Client: What is the target, and where is its site?

Consultant: It is a winged helix-turn-helix domain-containing protein from Gammaproteobacteria. The site covers a partly hydrophobic helix and the neighbouring loops. All structures and outcomes here are computed from models of the interface, not measured.

Client: The target sequence is: AGQGNPISLTRKEFLLLWLLASRAGEIVPRTAIASEVWGINFDSETNTVDVAIRRLRAKVDDPFEKKLIMTVRGMGYRLQAE

The starting antibody Fv, numbered sequentially along each chain, is: VH: QVQLVESGGGLVKPGGSLRLSCVSSGFTINKHIMSWVRQAPGGGLEWVANIFAYVPVIYYVDSVKGRFTSSRDNTKNSLFLQLNSLRAEDTGIYYCTRDSKSSFNWGQGTLVTVSS VL: DVVLTQSPLSLPVILGQPASISCRSSQSLLRPFRPEELNWFQQRPGQSPRRLIYKVSNRDSGVPERFSGSGSGTDFTLEISRVEAEDVGIYYCMQSLEPLQTFGQGTKVEIK

Predicted complex (target, then binder):
């Protein structure tokens, strides 16, 4: 049967997923995510990025067996290709 | 060979509904970003929806939110677009597309005409 | 929100001569951490579009070398070095940097 219920994302969650998907398989640094999604260059408080990733994972990873969004410690985040 | 074949278009009155299908072959539909793109009678092209790989995340153009619903059926290797509450400005040729690293594929399109 | 404006909208060309199409973006497509996502599509009469160029200057598979893309920021160009009869059709630029992707309004290329 077709996929039933699409996942509802906020605008920022969608932009974050789009950024990761457009660079699937690549590590996207926290600073790149902050710049691309929020337009901010602050070196402090990258918690915004980590919170957004956690909220995105709650919607696209945690409910499913196959996990797509990977943390690469000390480097950033990656959407798993294949 | 990669193929995308759209169907389900037709003539419908404003407020009506249609269900479009995109049957795919030569690749696994779940592994790629798929999209619906429409072309107005004057030639203008507009992205309607993006359907993400692996997850049921779909992003719609604002003008169709709440009226159009897309879905993916991996067992049929097919993409669907349910068009509800159709308006004259929805008239056009509807294509499905596949974005992959090495190529970008379009189907032949299916015509949707919304007219009194 | 990204608006692409093509110029000219109608381009009569002479076989064997060069042709050039411009695409201007309402905002810069430069990003510090990824390539510019400006693409070019061709739609021959009666056919679906096909991609010619991705990421400003990369030719898609099977696209003749006479097609080239260039530019940066807000200004991009598609060039055909020697126009052939099969090049008749409508050419669109498209950005895939931000969802939803947006197209230019198209440039109709016709043989004089």
């Amino acid at each position: 049967a077709g996929q039933g219920n699409p996942i509802s994302l906020t605008r920022k969650e969608f932009l974050l997923l789009w950024l990761l998907a457009s660079r699937a398989g690549e590590i996207v640094p926290r600073t790149a995510i902050a710049s691309e999604v929020w337009g901010i260059n602050f070196d402090s408080e990258t918690n915004t990025v980590d919170v957004a990733i956690r909220r995105l994972r709650a919607k696209v990873d945690d409910p499913f067996e196959k996990k797509l969004i990977m943390t690469v410690r000390g480097m950033g985040y990656r959407l798993q290709a294949e | 060979q990669v193929q995308l074949v759209e169907s389900g278009g037709g003539l419908v009155k404003p407020g009506g509904s249609l269900r479009l299908s995109c049957v795919s072959s030569g690749f696994t539909i779940n592994k790629h970003i798929m999209s619906w793109v429409r072309q107005a009678p004057g030639g203008g092209l507009e992205w309607v929806a993006n359907i993400f790989a692996y997850v049921p995340v779909i992003y719609y153009v604002d003008s169709v939110k709440g009226r159009f619903t897309s879905s993916r059926d991996n067992t049929k290797n097919s993409l669907f677009l349910q068009l509800n509450s159709l308006r004259a400005e929805d008239t056009g040729i509807y294509y499905c597309t596949r974005d992959s690293k090495s190529s970008f594929n379009w189907g032949q399109g299916t015509l949707v005409t919304v007219s009194s | 929100d990204v608006v692409l404006t093509q110029s000219p909208l109608s381009l009569p060309v002479i076989l064997g001569q060069p042709a050039s199409i411009s695409c201007r973006s309402s905002q810069s497509l430069l990003r510090p951490f990824r390539p510019e996502e400006l693409n070019w599509f061709q739609q021959r009469p009666g056919q679906s579009p096909r991609r010619l160029i991705y990421k400003v200057s990369n030719r898609d598979s099977g696209v003749p070398e006479r097609f080239s893309g260039s530019g940066s920021g807000t200004d991009f160009t598609l060039e055909i070095s020697r126009v052939e009869a099969e090049d008749v059709g409508i050419y669109y630029c498209m950005q895939s940097l931000e969802p939803l992707q947006t197209f230019g309004q198209g440039t109709k290329v016709e043989i004089k």

The first mutant combines VH P56->G with VL F33->D, P35->T and P99->I. What happens?

Consultant: VH P56 rests against target I7 and F64, VL F33 against T31, A32 and S35, and VL P99 against L15 and W18. All three also make backbone hydrogen bonds, while VL P35 has no stable partner. Predicted binding is weaker. No reliable pose emerges, so the cause is unclear.

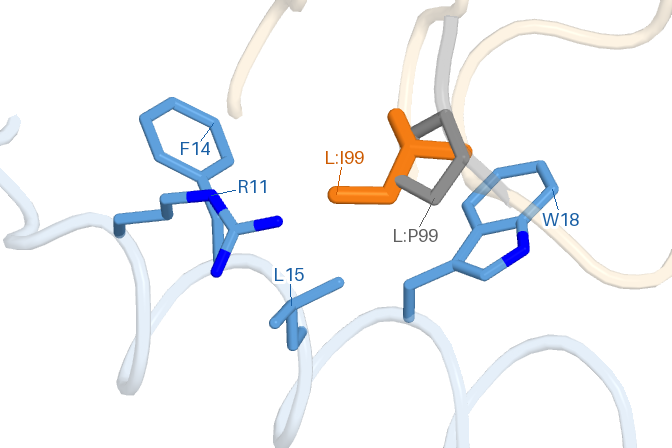
VL P99->I is shown near R11, F14, L15 and W18, with the old side chain gray, the new one orange and target residues blue. These views use one predicted model apiece and draw its polar contacts as dashes; the description keeps to bonds found in a majority of the models.

Client: And VH F52->I with VL R31->Y, P32->Y and P99->I?

Consultant: VH F52 lies across target F14, L17, W18 and A21. VL R31 forms a salt bridge with E36, which VL P32 only grazes. Computed binding goes down. The pose is uncertain, but losing a central ring and a charge pair could both hurt.

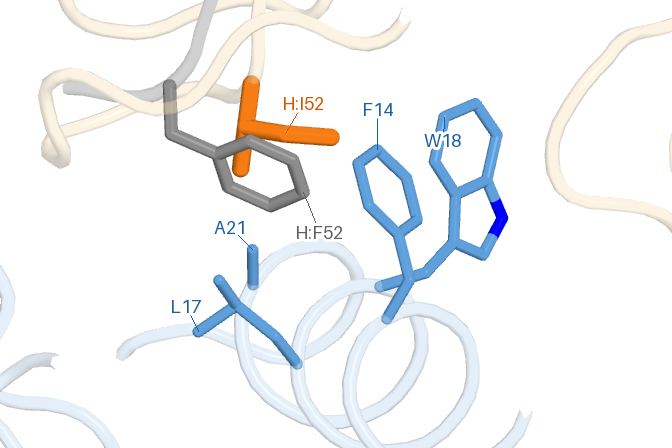
VH F52->I is shown with target F14, L17, W18 and A21.

Client: What about VH K31->L, Y54->F and Y59->F with VL P99->R?

Consultant: VH K31 pairs with target E82, Y54 touches L68, and Y59 contacts F14. Both VH Y59 and VL P99 hydrogen-bond to R11. The predicted effect is strongly negative, with no dependable pose. An arginine near target R11 might be repelled, though nothing isolates that.

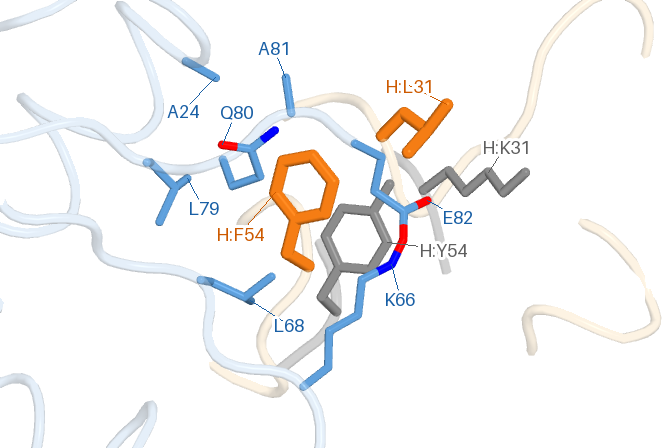
VH Y54->F and K31->L appear near target L68, Q80 and E82.

Client: How does VH P56->E do alone?

Consultant: This CDR-H2 proline touches target I7 and F64 and bonds backbone to backbone with I7. The substitution is predicted to be neutral. Glutamate loses the packing but keeps the bond, and VH V55 picks up target V60. The backbone probably matters more here than the ring.

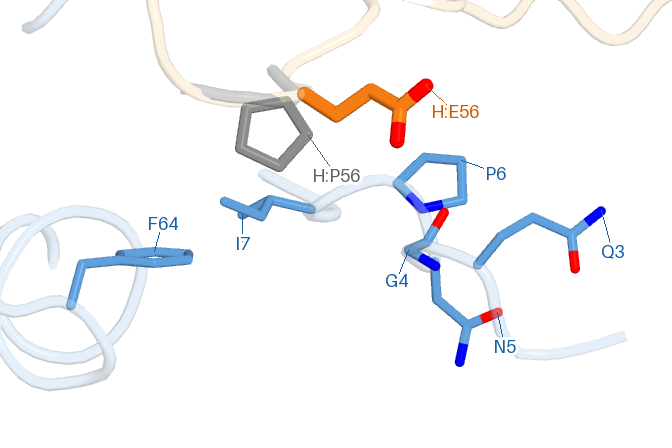
VH P56->E sits beside target P6, I7 and F64.

Client: And VL F33->Q?

Consultant: In CDR-L1, F33 covers target T31, A32 and S35, and its backbone bonds to R23. The mutant ranks about level. Glutamine keeps only the hydrogen bond, suggesting that the aromatic packing adds little.

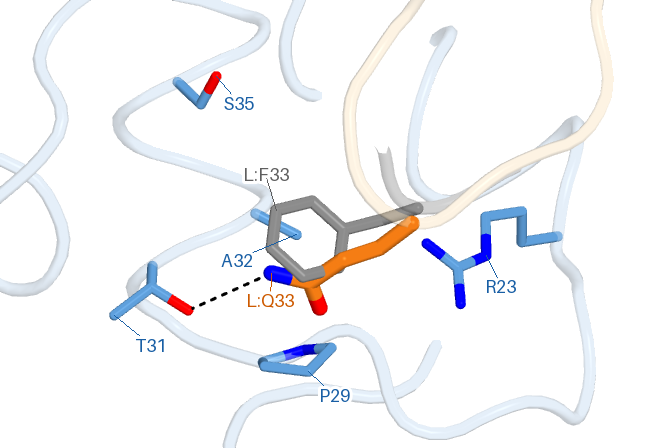
VL F33->Q is drawn with target R23, T31, A32 and S35.

Client: What about VH I33->L with VL P99->I?

Consultant: VH I33 touches target A21, while VL P99 meets L15, W18 and R11. Predicted binding is stronger, and this becomes the baseline. Both new side chains reach W18, and the isoleucine also meets F14. VH K101 gains a bond to A24's backbone, though both hydrogen bonds to R11 go. Enclosing the target's aromatics in greasy side chains plausibly helps, but neither substitution can take sole credit.

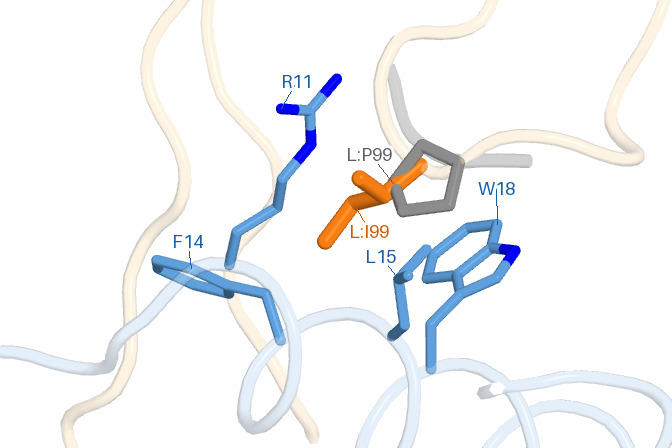
VL P99->I is seen among target R11, F14, L15 and W18.

Client: Next, VH F52->G with VH K101->D?

Consultant: F52 spans the target's hydrophobic patch, while K101, in CDR-H3, bonds to A24 and pairs with E26. Computed binding drops sharply. Without a trustworthy pose, I can only infer that glycine leaves a cavity and aspartate repels E26.

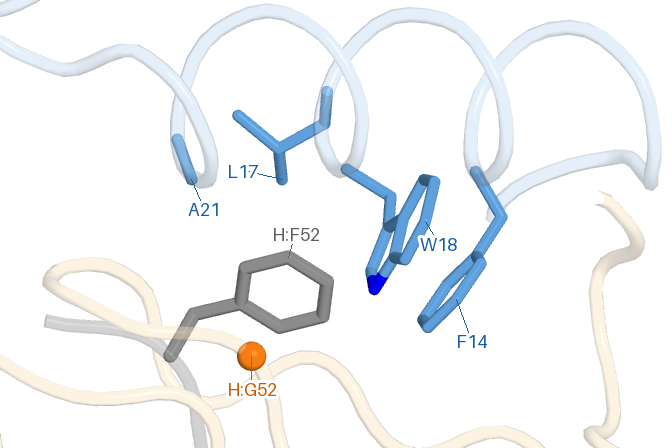
VH F52->G faces target F14, L17, W18 and A21.

Client: And VH N30->L and Y54->N with VL S96->Y and E98->S?

Consultant: VH Y54 now contacts target L68, A81 and E82, hydrogen-bonding to A81's backbone. VH N30 has no lasting contact, and both VL residues just brush W18. The mutant ranks far lower, and its pose is unresolved. Losing the ring at VH 54 or crowding W18 could be responsible.

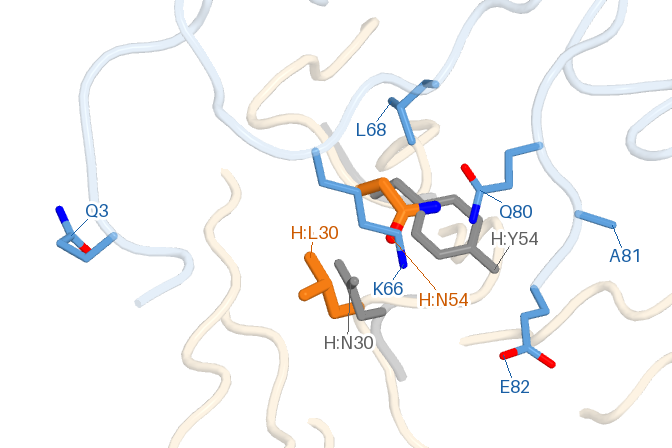
VH Y54->N and N30->L are shown around target Q3, L68, A81 and E82.

Client: What do VH I58->L and Y59->F do?

Consultant: I58 skims target F14, and Y59 presses against it. Predicted binding is essentially unchanged. Phenylalanine keeps that contact, and leucine remains peripheral. The tyrosine hydroxyl, no longer bonded to target R11, seems dispensable.

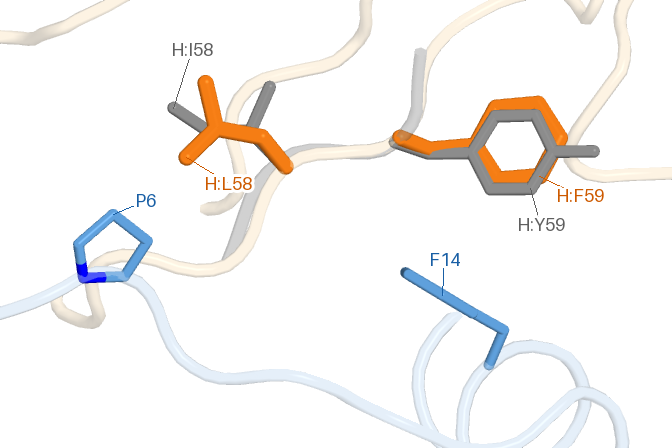
VH Y59->F and I58->L appear with target P6 and F14.

Client: How about H32->Y, P56->E, Y59->W and D99->S, all in VH?

Consultant: H32 and D99 have no consistent target partner, P56 meets I7 and F64, and Y59 meets F14. The set is predicted to be beneficial and is carried forward. Tryptophan stays on F14, glutamate keeps the I7 backbone bond, and the other two still make no firm contact. VL R34 gains packing with R23 and a salt bridge to E36. The larger ring may cover F14 better, but the contributions cannot be separated.

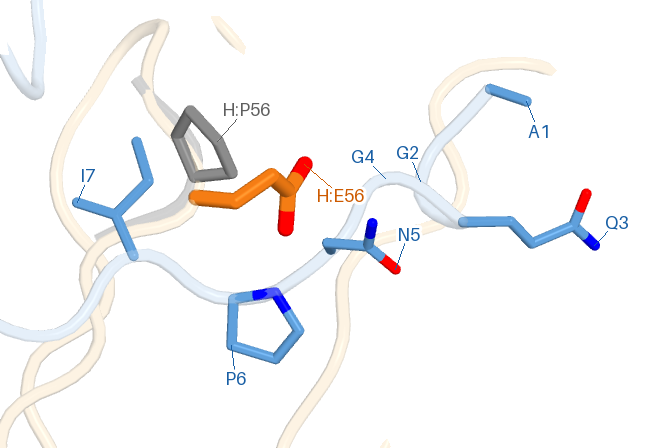
VH P56->E lies alongside target Q3, N5, P6 and I7.

Client: And VH N50->V?

Consultant: N50 only brushes target W18 in this baseline. The predicted effect is neutral. Valine hardly reaches W18 either, which may be why its hydrophobicity brings nothing.

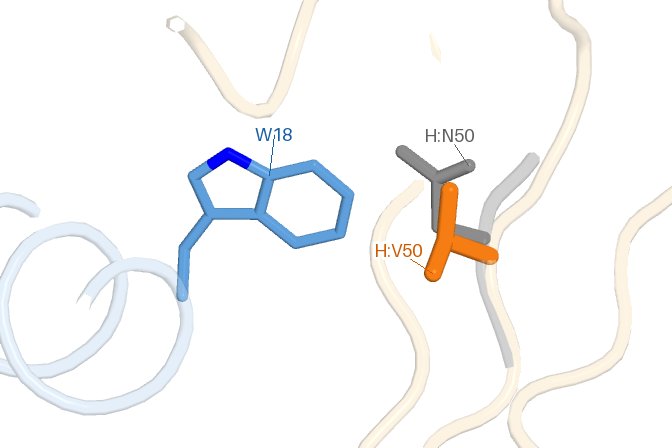
VH N50->V is drawn beside target W18.

Client: What about VL F33->G?

Consultant: F33 currently touches target T31 and A32, with its backbone bonded to R23. Computed binding goes up, making this the baseline. Glycine keeps only a faint contact with R23. VH Y32 now reaches E82, while VL R34 sits close to the like-charged R23. These contacts don't clearly explain the gain. Since glutamine was neutral earlier, glycine's flexibility may help the loop settle.

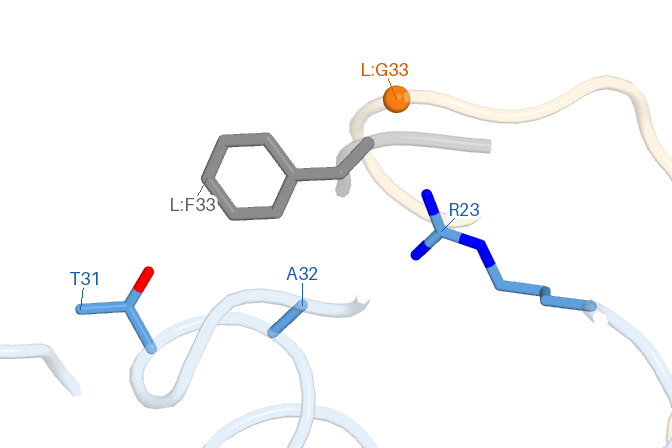
VL F33->G is shown with target R23, T31 and A32.

Client: And VH W59->F?

Consultant: The tryptophan leans on target F14. Predicted binding is much weaker. Phenylalanine still touches F14, while VL R34 trades its R23 contact for a hydrogen bond to S22. The contacts hardly account for so large a drop. Phenylalanine and tyrosine looked interchangeable earlier, so tryptophan's broader surface may be what counts.

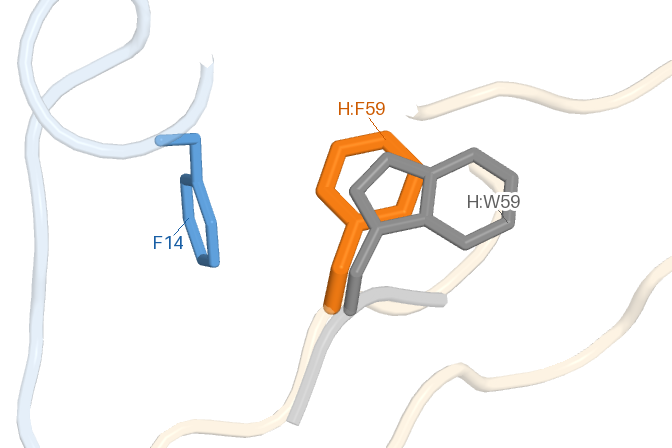
VH W59->F appears next to target F14.

Client: What happens with VH Y54->P, V57->I and I58->V plus VL S96->Y?

Consultant: VH Y54 touches target L68 and Q80, V57 nestles among I7, L9, F14 and L17, and I58 grazes F14. VL S96 makes a backbone hydrogen bond with W18. The combination is predicted to be strongly deleterious, and no convincing pose forms. Proline might distort CDR-H2, or the larger side chains might not fit.

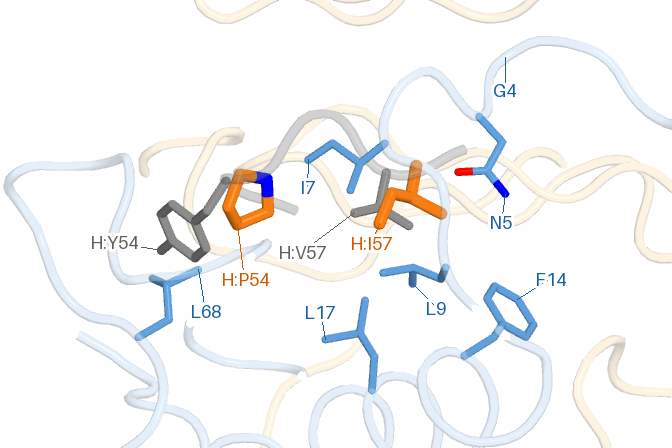
VH V57->I and Y54->P are seen with target I7, L9, F14, L17 and L68.

Client: And VH Y54->F with VL G33->L, L97->N and I99->G?

Consultant: VH Y54 meets target L68 and Q80, and VL G33 skims R23. In CDR-L3, L97's backbone bonds to W18, and I99 covers F14 and W18. This ranks much lower. Phenylalanine keeps L68 and leucine finds S35, but asparagine loses steady contact and glycine scarcely reaches either aromatic. Loosening CDR-L3's hold on W18 is a likely cause, though not an isolated one.

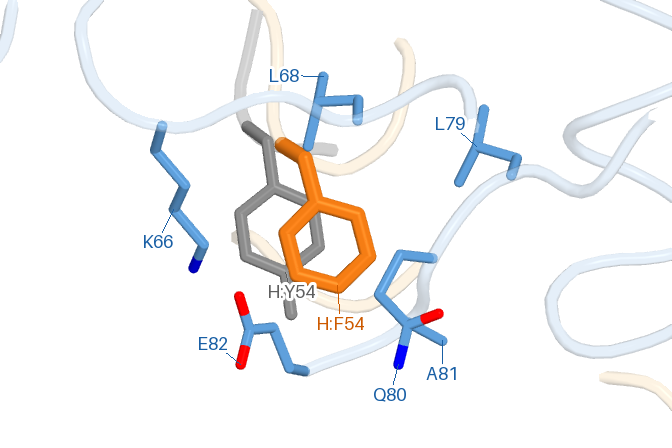
VH Y54->F is drawn near target L68, L79, Q80 and A81.

Client: What about VL S96->G alone?

Consultant: This serine's backbone hydrogen-bonds to target W18. The predicted effect is negative. With glycine the bond disappears, and VH Y32 also loses E82. Serine may hold CDR-L3 in a shape that presents its backbone to W18.

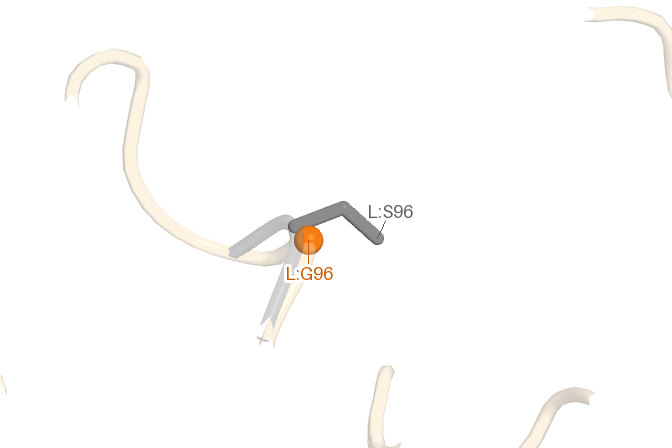
VL S96->G is shown with no target residue near enough to be drawn.

Client: Which design comes out best overall?

Consultant: The one carrying VH H32->Y, I33->L, P56->E, Y59->W and D99->S with VL F33->G and P99->I. Its predicted binding is far stronger than the starting design's, and its modelled interface is moderately confident.

Its sequence is: VH: QVQLVESGGGLVKPGGSLRLSCVSSGFTINKYLMSWVRQAPGGGLEWVANIFAYVEVIWYVDSVKGRFTSSRDNTKNSLFLQLNSLRAEDTGIYYCTRSSKSSFNWGQGTLVTVSS VL: DVVLTQSPLSLPVILGQPASISCRSSQSLLRPGRPEELNWFQQRPGQSPRRLIYKVSNRDSGVPERFSGSGSGTDFTLEISRVEAEDVGIYYCMQSLEILQTFGQGTKVEIK

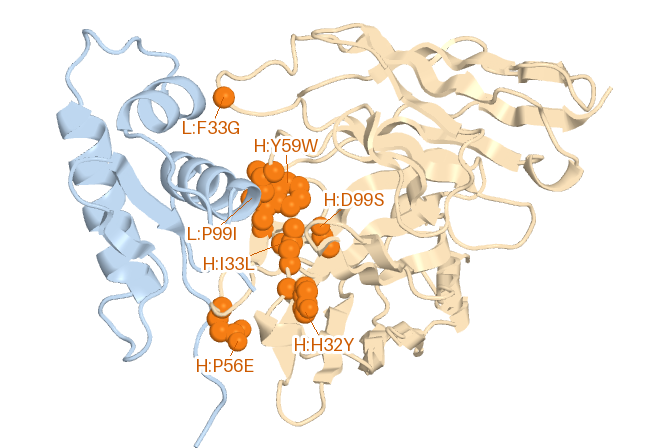
The whole final complex shows the target in pale blue, the binder in pale orange and the changed side chains as orange spheres.

Client: So what does this target want from a binder?

Consultant: The predictions favor hydrophobic cover for target F14 and W18: aromatic VH F52 and W59, with aliphatic VH L33, VH V57 and VL I99. Support for tryptophan at VH 59 is direct, whereas the rest is inferred from contacts and combined substitutions. They also favor backbone hydrogen bonds from VL S96 and L97 to W18, and from VH 56 to I7, where proline or glutamate serves. At the rim, the best design keeps VH Y54 against L68, arginines at VL 31 and 34 near E36, and glycine at VL 33.

They argue against shrinking VH W59 to phenylalanine or putting glycine at VL 96. More tentatively, avoid removing the rings at VH 52 and 54, or placing glycine or arginine at VL 99.